# Mutations in an antibody Fv against diphthamide biosynthesis protein 3

A loop proline, flanked by an arginine and a cysteine, lay at the centre of the site on the target, diphthamide biosynthesis protein 3 from placental mammals. Both domains of the antibody Fv, VH and VL, reached this one ring. Every structure described here, and every gain, loss or tie, was computed rather than measured.

Target sequence: MAVFHDEVEIEDFQYDDSDSYFYPRPCGDNFCITKEDLENGEDVATCPSCSLIIKVIYDKDQFMCGGTVPAPSTNKELNAEEC

Starting design: VH: EVQLVQSGAEVKKPGSSVKVSCKASGGNFSKSQISWVRQAPGQGLEWMGGIIIFLQKPNYAQKFQGRVTITADESTSTAYMELSSLRSEDTAVYYCARIEKGGDEVHISWGQGTLVTVSS VL: NFMLTQPHSVSESPGKTVTISCTRSSGSINPNYLRWYQQRPGSAPTTVIYRGDQRPSGVPDRFSGSIDSSSNSASLTISGLKTEDEADYYCQSMDASTEIFVFGGGTKLTVL

Predicted structure:
Amino acid sequence: MAVFHDEVEIEDFQYDDSDSYFYPRPCGDNFCITKEDLENGEDVATCPSCSLIIKVIYDKDQFMCGGTVPAPSTNKELNAEEC
Amino acid sequence: EVQLVQSGAEVKKPGSSVKVSCKASGGNFSKSQISWVRQAPGQGLEWMGGIIIFLQKPNYAQKFQGRVTITADESTSTAYMELSSLRSEDTAVYYCARIEKGGDEVHISWGQGTLVTVSS
Amino acid sequence: NFMLTQPHSVSESPGKTVTISCTRSSGSINPNYLRWYQQRPGSAPTTVIYRGDQRPSGVPDRFSGSIDSSSNSASLTISGLKTEDEADYYCQSMDASTEIFVFGGGTKLTVL
């Protein structure tokens, strides 16, 4: 019975060199999910400094079995990593 | 070093709109967030809203929903706050504040303020 | 959705210690969203505490923050008071679900 703060398409996350996807919060923290998590079928991004979670919307078949990983909608970098 | 320079003071008539600018220098504008805060004469600070620049996602205090529009132009590193249907009680100093992460520390920088006077 | 209540004013002598409270009216106080600002007369605010008890670089260590969950409040403590500490002080927090920020009403600190 998870209560999600929001549901966000993976294309709206920022991807970085550590193979992680980040979604910023107004408080300055980030929700985070790794590429490995997505490849394992996970769809929950977490913030390490608070208890909120968001649901990540993506095509699980594209991530499993070596499928193409959707690029983030931008190549913008996030502020310093918090996850 | 991050600096925020706001547009100059304005005098407005009731029923009109005002648009205040906040130009940022230093740091990475796109990775930051901008808040807008006002202070009526002799009064406390009041949060109006803010924007997560990367997402172009504004958020507004309930009191200002429908009257305030917050935007950001990444190409000029400038954020804007527009307040419409001005009333005399909107007379205040309007501040922008920039929130960004530098390593483990959260940096919050403030602009110098913009006086908006609403009078007939 | 919630209010932050501060005393209207406090005063104390140079060299002494003062504590300014900030009580949240509903929902649990969360240090991750809790900030304190100083505003000297005629100036823009500056940040003296973020995340409930963290000091930005350049803020003297005589400024400290704390959270008391049982009273649902935060405190700003200033030890070794100096005349330049005379200012207005505001707490700020956020509603976790709506991500809307709220300021406390402000506290005028007078250093006698």

Numbering runs sequentially along each chain and follows no antibody scheme. Binder residues carry the label VH or VL.

In the starting model, VH Gln33, VH Ile52, VL Glu99 and VL Phe101 surrounded that proline, target Pro26. To one side, CDR-H2 covered target Gln14, Tyr23 and Pro24, and to the other, VL met target Cys27 and Ser49. Each variant was made from the best design so far, called the working design, and compared with it.

## VH Phe54Pro

With VH Phe54Pro, the predicted association with the target was on par with the working design. The CDR-H2 phenylalanine had rested against target Gln14 and Pro24, both strand residues, whereas proline only grazed them. Losing most of this contact had no evident cost, which suggested that the aromatic ring contributed little. Phenylalanine was retained.

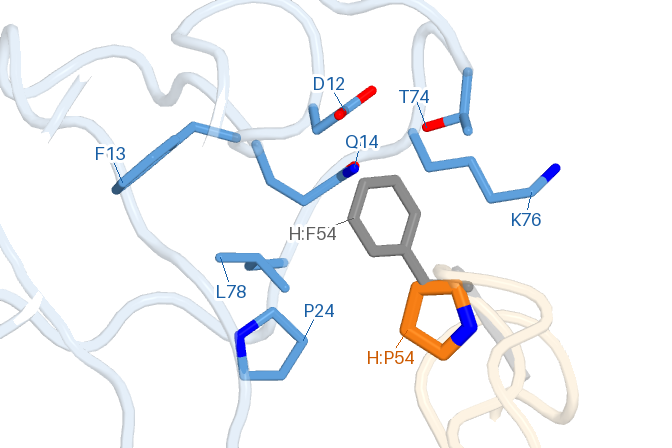
VH Phe54Pro near target Gln14 and Pro24, with the old side chain in gray, the new one in orange and target residues in blue. The close-ups each come from a single predicted structure, whose polar contacts are dashed; the text counts only contacts that most of the models share.

## VH Phe54Leu

VH Phe54Leu was predicted to be neutral for binding. Leucine offered a smaller, nonaromatic hydrophobic group in place of the ring on target Gln14 and Pro24, although its position could not be modelled reliably. This tie again implied a tolerant position, and the working design stayed as it was.

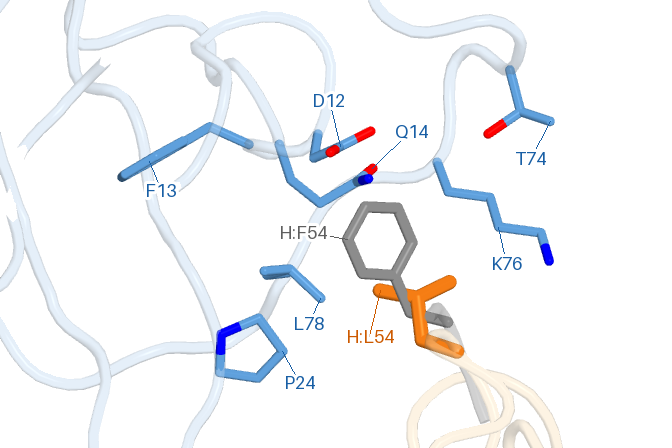
VH Phe54Leu with target Asp12, Phe13, Gln14 and Pro24.

## VH Leu55Gly

VH Leu55Gly did not appreciably alter the computed association. This CDR-H2 leucine had lain against target Tyr23 and Pro24, and glycine has no side chain to replace it. The glycine's placement was uncertain, and the contacts did not explain why the loss was tolerated. Leucine was kept.

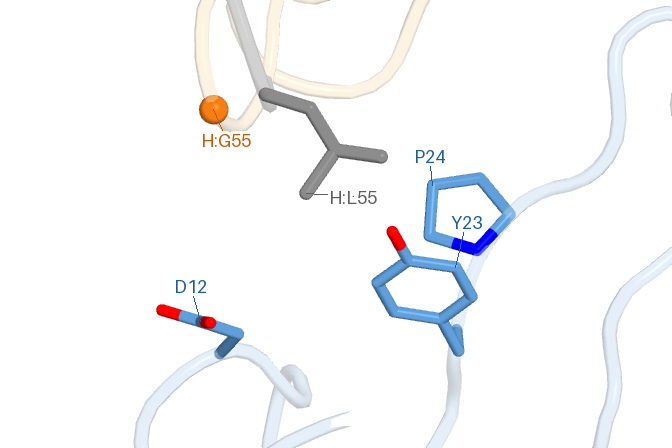
VH Leu55Gly beside target Asp12, Tyr23 and Pro24.

## VH Ile52His + VL Tyr33Phe

For the binder carrying VH Ile52His + VL Tyr33Phe, the modelled association was level with the working design. The CDR-H2 isoleucine had contacted target Pro24 and Pro26, and the CDR-L1 tyrosine had met target Cys27. Neither replacement took a clear position. A more polar side chain in VH and a missing hydroxyl in VL seemed acceptable together, but the pair was not adopted.

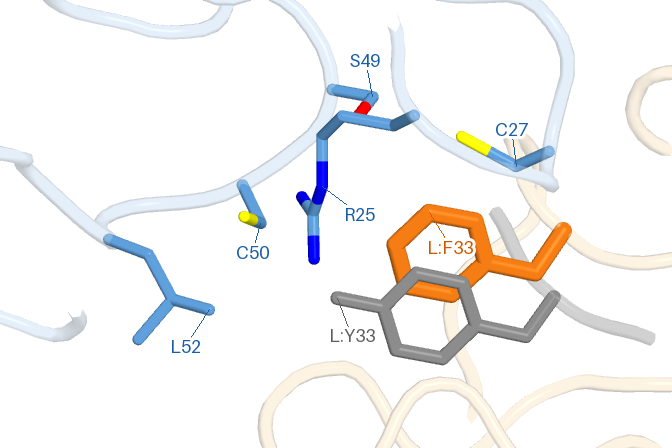
VL Tyr33Phe among target Arg25, Cys27 and Ser49.

## VL Glu99Pro

VL Glu99Pro was predicted to be detrimental to binding. From CDR-L3, the glutamate had formed a salt bridge with target Arg25 while touching target His5 and Pro26. The new proline could not be placed with confidence. It has no charge to pair with arginine and also restricts the backbone, so either property might have caused the loss. Glutamate stayed.

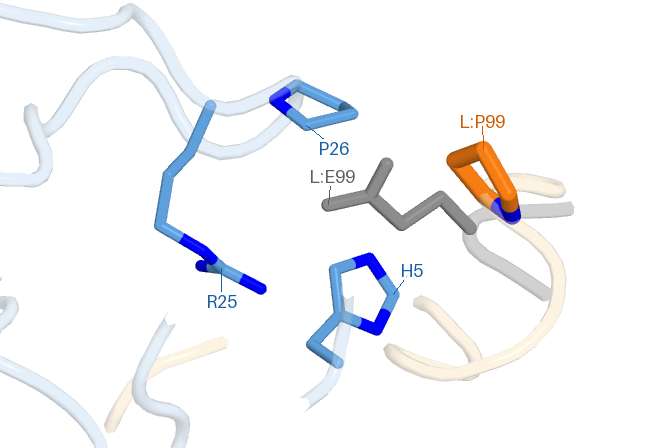
VL Glu99Pro with target His5, Arg25 and Pro26.

## VH Phe54Gln + VL Ser97Tyr

VH Phe54Gln + VL Ser97Tyr strengthened the predicted association. Glutamine preserved the phenylalanine's contacts with target Gln14 and Pro24, now with a polar side chain. In CDR-L3, serine had only brushed target His5, whereas the larger tyrosine reached target Leu52, a nonpolar partner suited to an aromatic ring. Elsewhere, VH Lys101 gained a salt bridge with target Asp29.

The added contacts offered a plausible explanation, but neither mutation was tested alone, so the credit belonged to the pair. Both entered the working design.

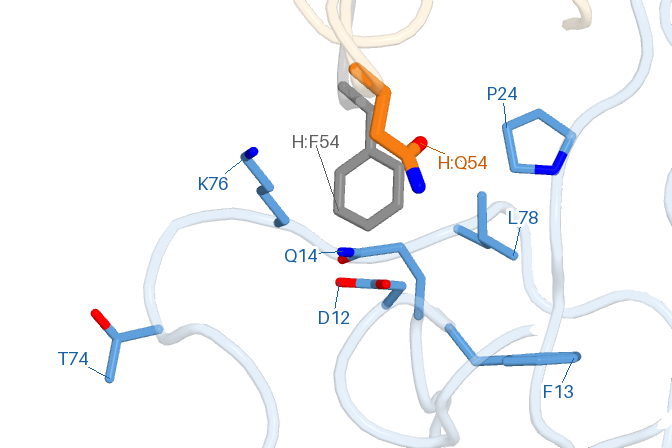
VH Phe54Gln near target Phe13, Gln14 and Pro24.

## VL Met94Gln + VL Phe101Tyr

With VL Met94Gln + VL Phe101Tyr, the computed association was strongly disfavored relative to the working design. These CDR-L3 residues had covered adjacent parts of the central loop, methionine on target Cys27 and phenylalanine on target Pro26. The new side chains had no dependable placement. Both brought polar groups to largely nonpolar contacts, where shedding water without finding a hydrogen-bond partner may have been costly. Their separate effects were unknown, and both were set aside.

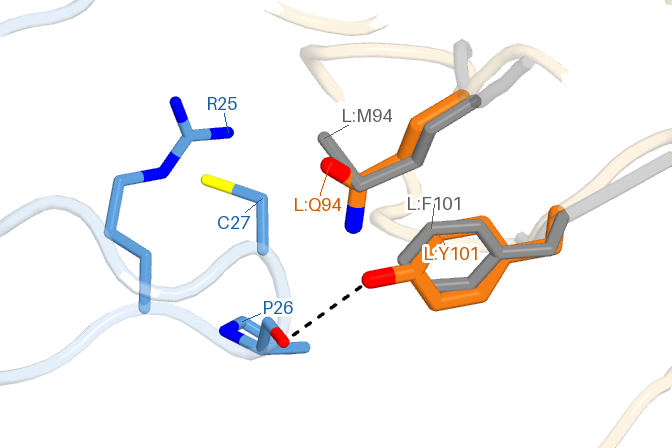
VL Met94Gln + VL Phe101Tyr around target Arg25, Pro26 and Cys27.

## VH Lys57Asn + VL Glu99Asp

VH Lys57Asn + VL Glu99Asp was expected to impair binding. The CDR-H2 lysine had made only marginal contact with target Asp6, while the glutamate had paired with target Arg25 and leaned on target Pro26. Aspartate keeps the charge but is one methylene shorter, so inadequate reach was a reasonable inference. However, the model settled neither new side chain, and the VH mutation could also have contributed. The working design was unchanged.

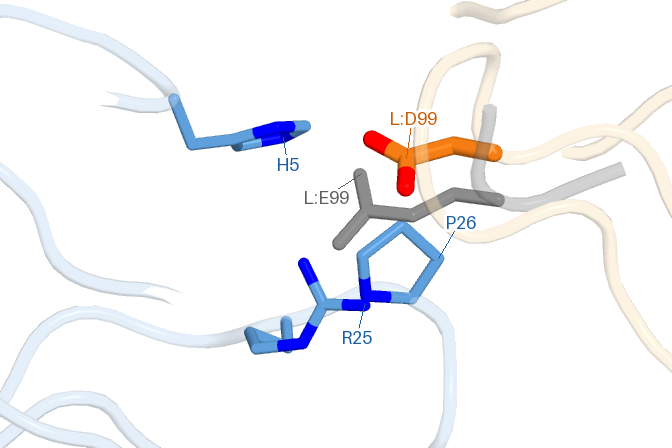
VL Glu99Asp beside target His5, Arg25 and Pro26.

## VH Lys31Asn

VH Lys31Asn left the predicted association about the same. This CDR-H1 lysine had touched target Glu77 and Leu78 in the starting model, but it had no persistent partner in the working design, and asparagine found none either. There was apparently little to lose here, and lysine remained.

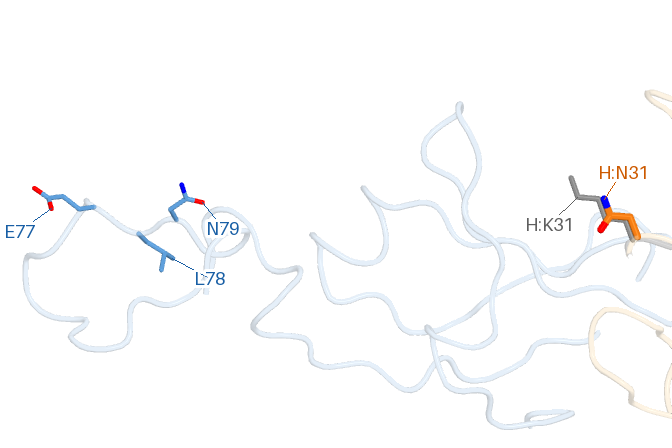
VH Lys31Asn with target Glu77, Leu78 and Asn79.

## VH Leu55Phe

For the binder carrying VH Leu55Phe, the modelled association was disfavored. Leucine had fitted against target Tyr23 and Pro24, while phenylalanine found no well-defined position. Since glycine had been tolerated here in the earlier background, the ring's bulk or shape seemed a likelier cause than the loss of leucine's contacts. The mutation was not kept.

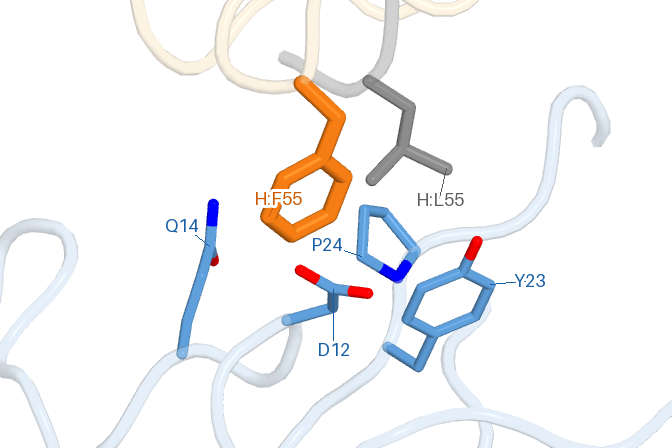
VH Leu55Phe near target Gln14, Tyr23 and Pro24.

## VH Gln54Leu + VL Glu99Asp

VH Gln54Leu + VL Glu99Asp was predicted to harm binding. It replaced the glutamine lying on target Gln14 and Pro24 and shortened the acid paired with target Arg25, leaving the new geometry uncertain at both sites. Leucine at VH position 54 had earlier been neutral against phenylalanine, whereas both variants containing the aspartate lost ground. That pattern pointed toward the shorter acid without isolating it. Neither mutation was carried forward.

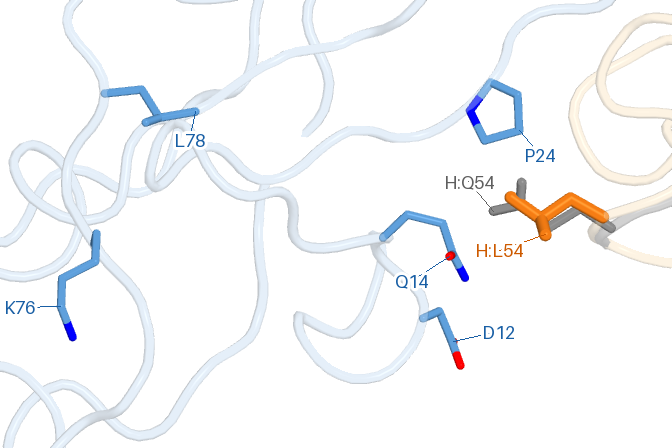
VH Gln54Leu with target Asp12, Gln14 and Pro24.

## VL Phe101His

VL Phe101His weakened the computed association. Phenylalanine had sat against target Pro26, a common pairing because proline's ring hydrogens interact favorably with aromatic faces. Histidine, whose placement was unresolved, is also aromatic but is smaller and more polar, and it probably covered the proline less well. Phenylalanine stayed.

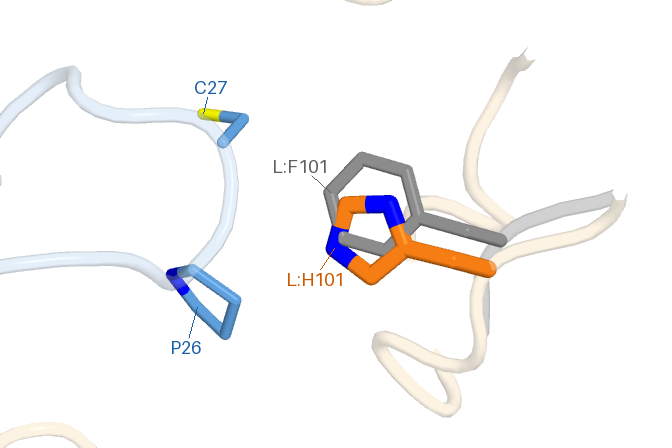
VL Phe101His beside target Pro26 and Cys27.

## VL Phe101Arg

With VL Phe101Arg, the predicted association was less favorable than that of the working design. The ring on target Pro26 gave way to a long, charged side chain that the model could not position securely. Together with the histidine result, this suggested a need for nonpolar surface at this spot. The variant was dropped.

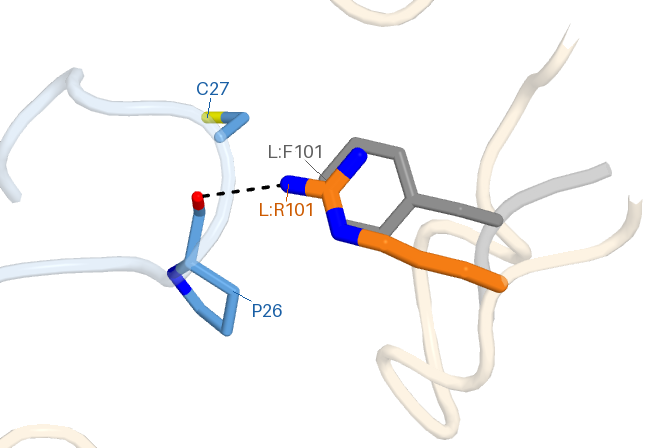
VL Phe101Arg with target Pro26 and Cys27.

## VL Glu99Leu

VL Glu99Leu was predicted to be highly detrimental to binding. Leucine might in principle have replaced the glutamate's contact with target Pro26, but it could not form the salt bridge with target Arg25, and no reliable conformation emerged for it. Because leucine lacks proline's backbone restriction, this result supported the inference that the charge pair mattered. Glutamate was again retained.

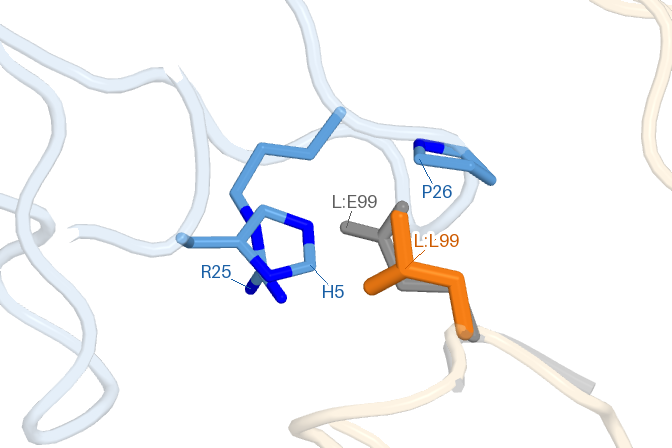
VL Glu99Leu near target His5, Arg25 and Pro26.

## VH Gln33Tyr

VH Gln33Tyr greatly strengthened the modelled association. The CDR-H1 glutamine had hydrogen-bonded to the backbone of target Arg25 and touched target Pro26. Tyrosine gave up that bond but kept the proline contact, and across the interface VL Tyr97 gained a contact with target His5.

A broad, rigid ring probably suited the proline better than a flexible amide had. The lost hydrogen bond may have been worth little, since such bonds often merely replace bonds to water. The mutation joined the working design.

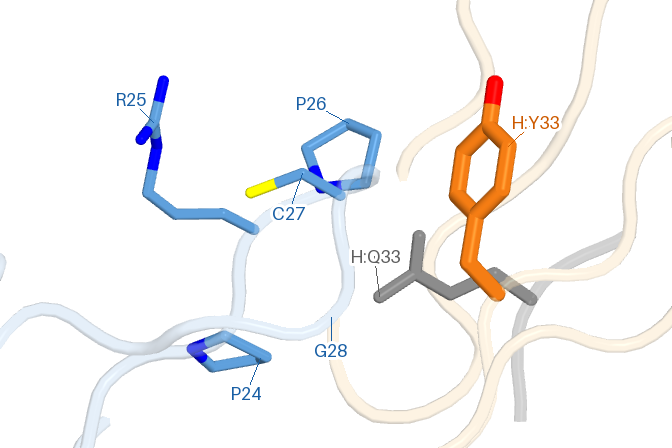
VH Gln33Tyr alongside target Arg25, Pro26 and Cys27.

## VH Val106Leu

For the binder carrying VH Val106Leu, the predicted association was favored over the working design. The CDR-H3 valine had scarcely reached target Cys27, whereas leucine, longer by one carbon, settled against target Gly28. Glycine leaves its backbone accessible, and the extra reach plausibly filled space above it. The gain came even though VH Lys101 lost its salt bridge with target Asp29, and leucine was adopted.

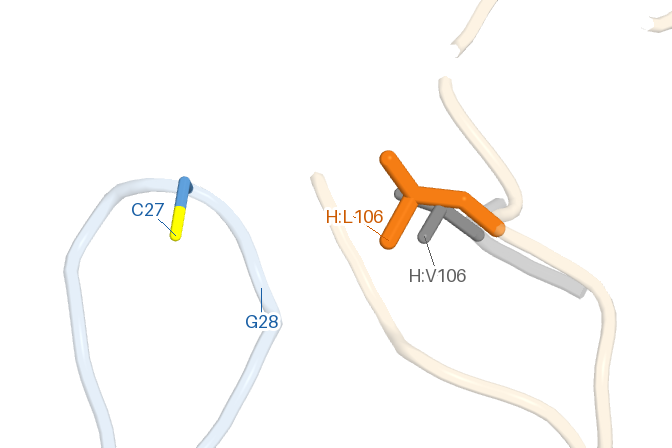
VH Val106Leu next to target Cys27 and Gly28.

## The resulting design

The best design overall carried VH Gln33Tyr + VH Phe54Gln + VH Val106Leu + VL Ser97Tyr. Its predicted binding was far better than that of the starting design, and its interface was modelled with confidence.

Final design: VH: EVQLVQSGAEVKKPGSSVKVSCKASGGNFSKSYISWVRQAPGQGLEWMGGIIIQLQKPNYAQKFQGRVTITADESTSTAYMELSSLRSEDTAVYYCARIEKGGDELHISWGQGTLVTVSS VL: NFMLTQPHSVSESPGKTVTISCTRSSGSINPNYLRWYQQRPGSAPTTVIYRGDQRPSGVPDRFSGSIDSSSNSASLTISGLKTEDEADYYCQSMDAYTEIFVFGGGTKLTVL

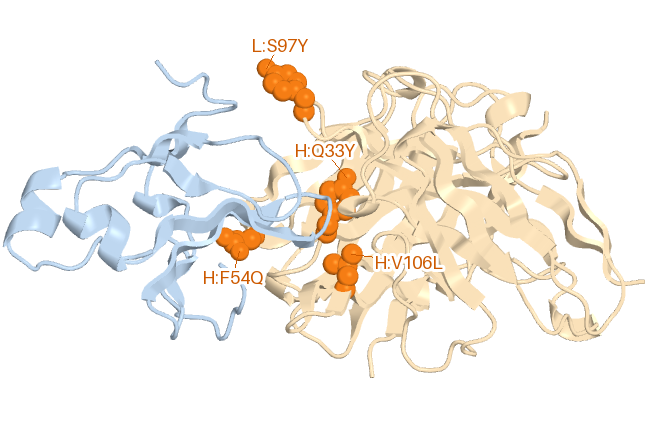
The whole final complex, with the target in pale blue, the binder in pale orange and side chains that differ from the start as orange spheres.

## What this target wants from a binder

The predictions favored enclosing target Pro26 with aromatic and nonpolar side chains, above all tyrosine at VH position 33 and phenylalanine at VL position 101, with VH Ile52 alongside. They also favored glutamate at VL position 99, whose charge, and probably its length, suited target Arg25. Further along the target chain, VL Met94 covered Cys27, and leucine at VH position 106 reached Gly28.

Around this core in the final model, VL Asn30, Asn32 and Tyr33 hydrogen-bonded to the backbone of target Ser49. VL Arg51 paired with target Asp29, and VH Lys101 with target Glu82, although none of these contacts was tested alone. VH Gln54 and VL Tyr97 were favored as a pair, while other substitutions made singly at VH positions 31 and 54 mattered little.

The predictions argued against removing the acid at VL position 99 and, less certainly, against shortening it. They also disfavored histidine or arginine at VL position 101, polar groups added at VL positions 94 and 101 together, and phenylalanine at VH position 55. Larger side chains were thus favored only in particular places, most clearly against target Pro26 and Gly28, with the salt bridge to target Arg25 left intact.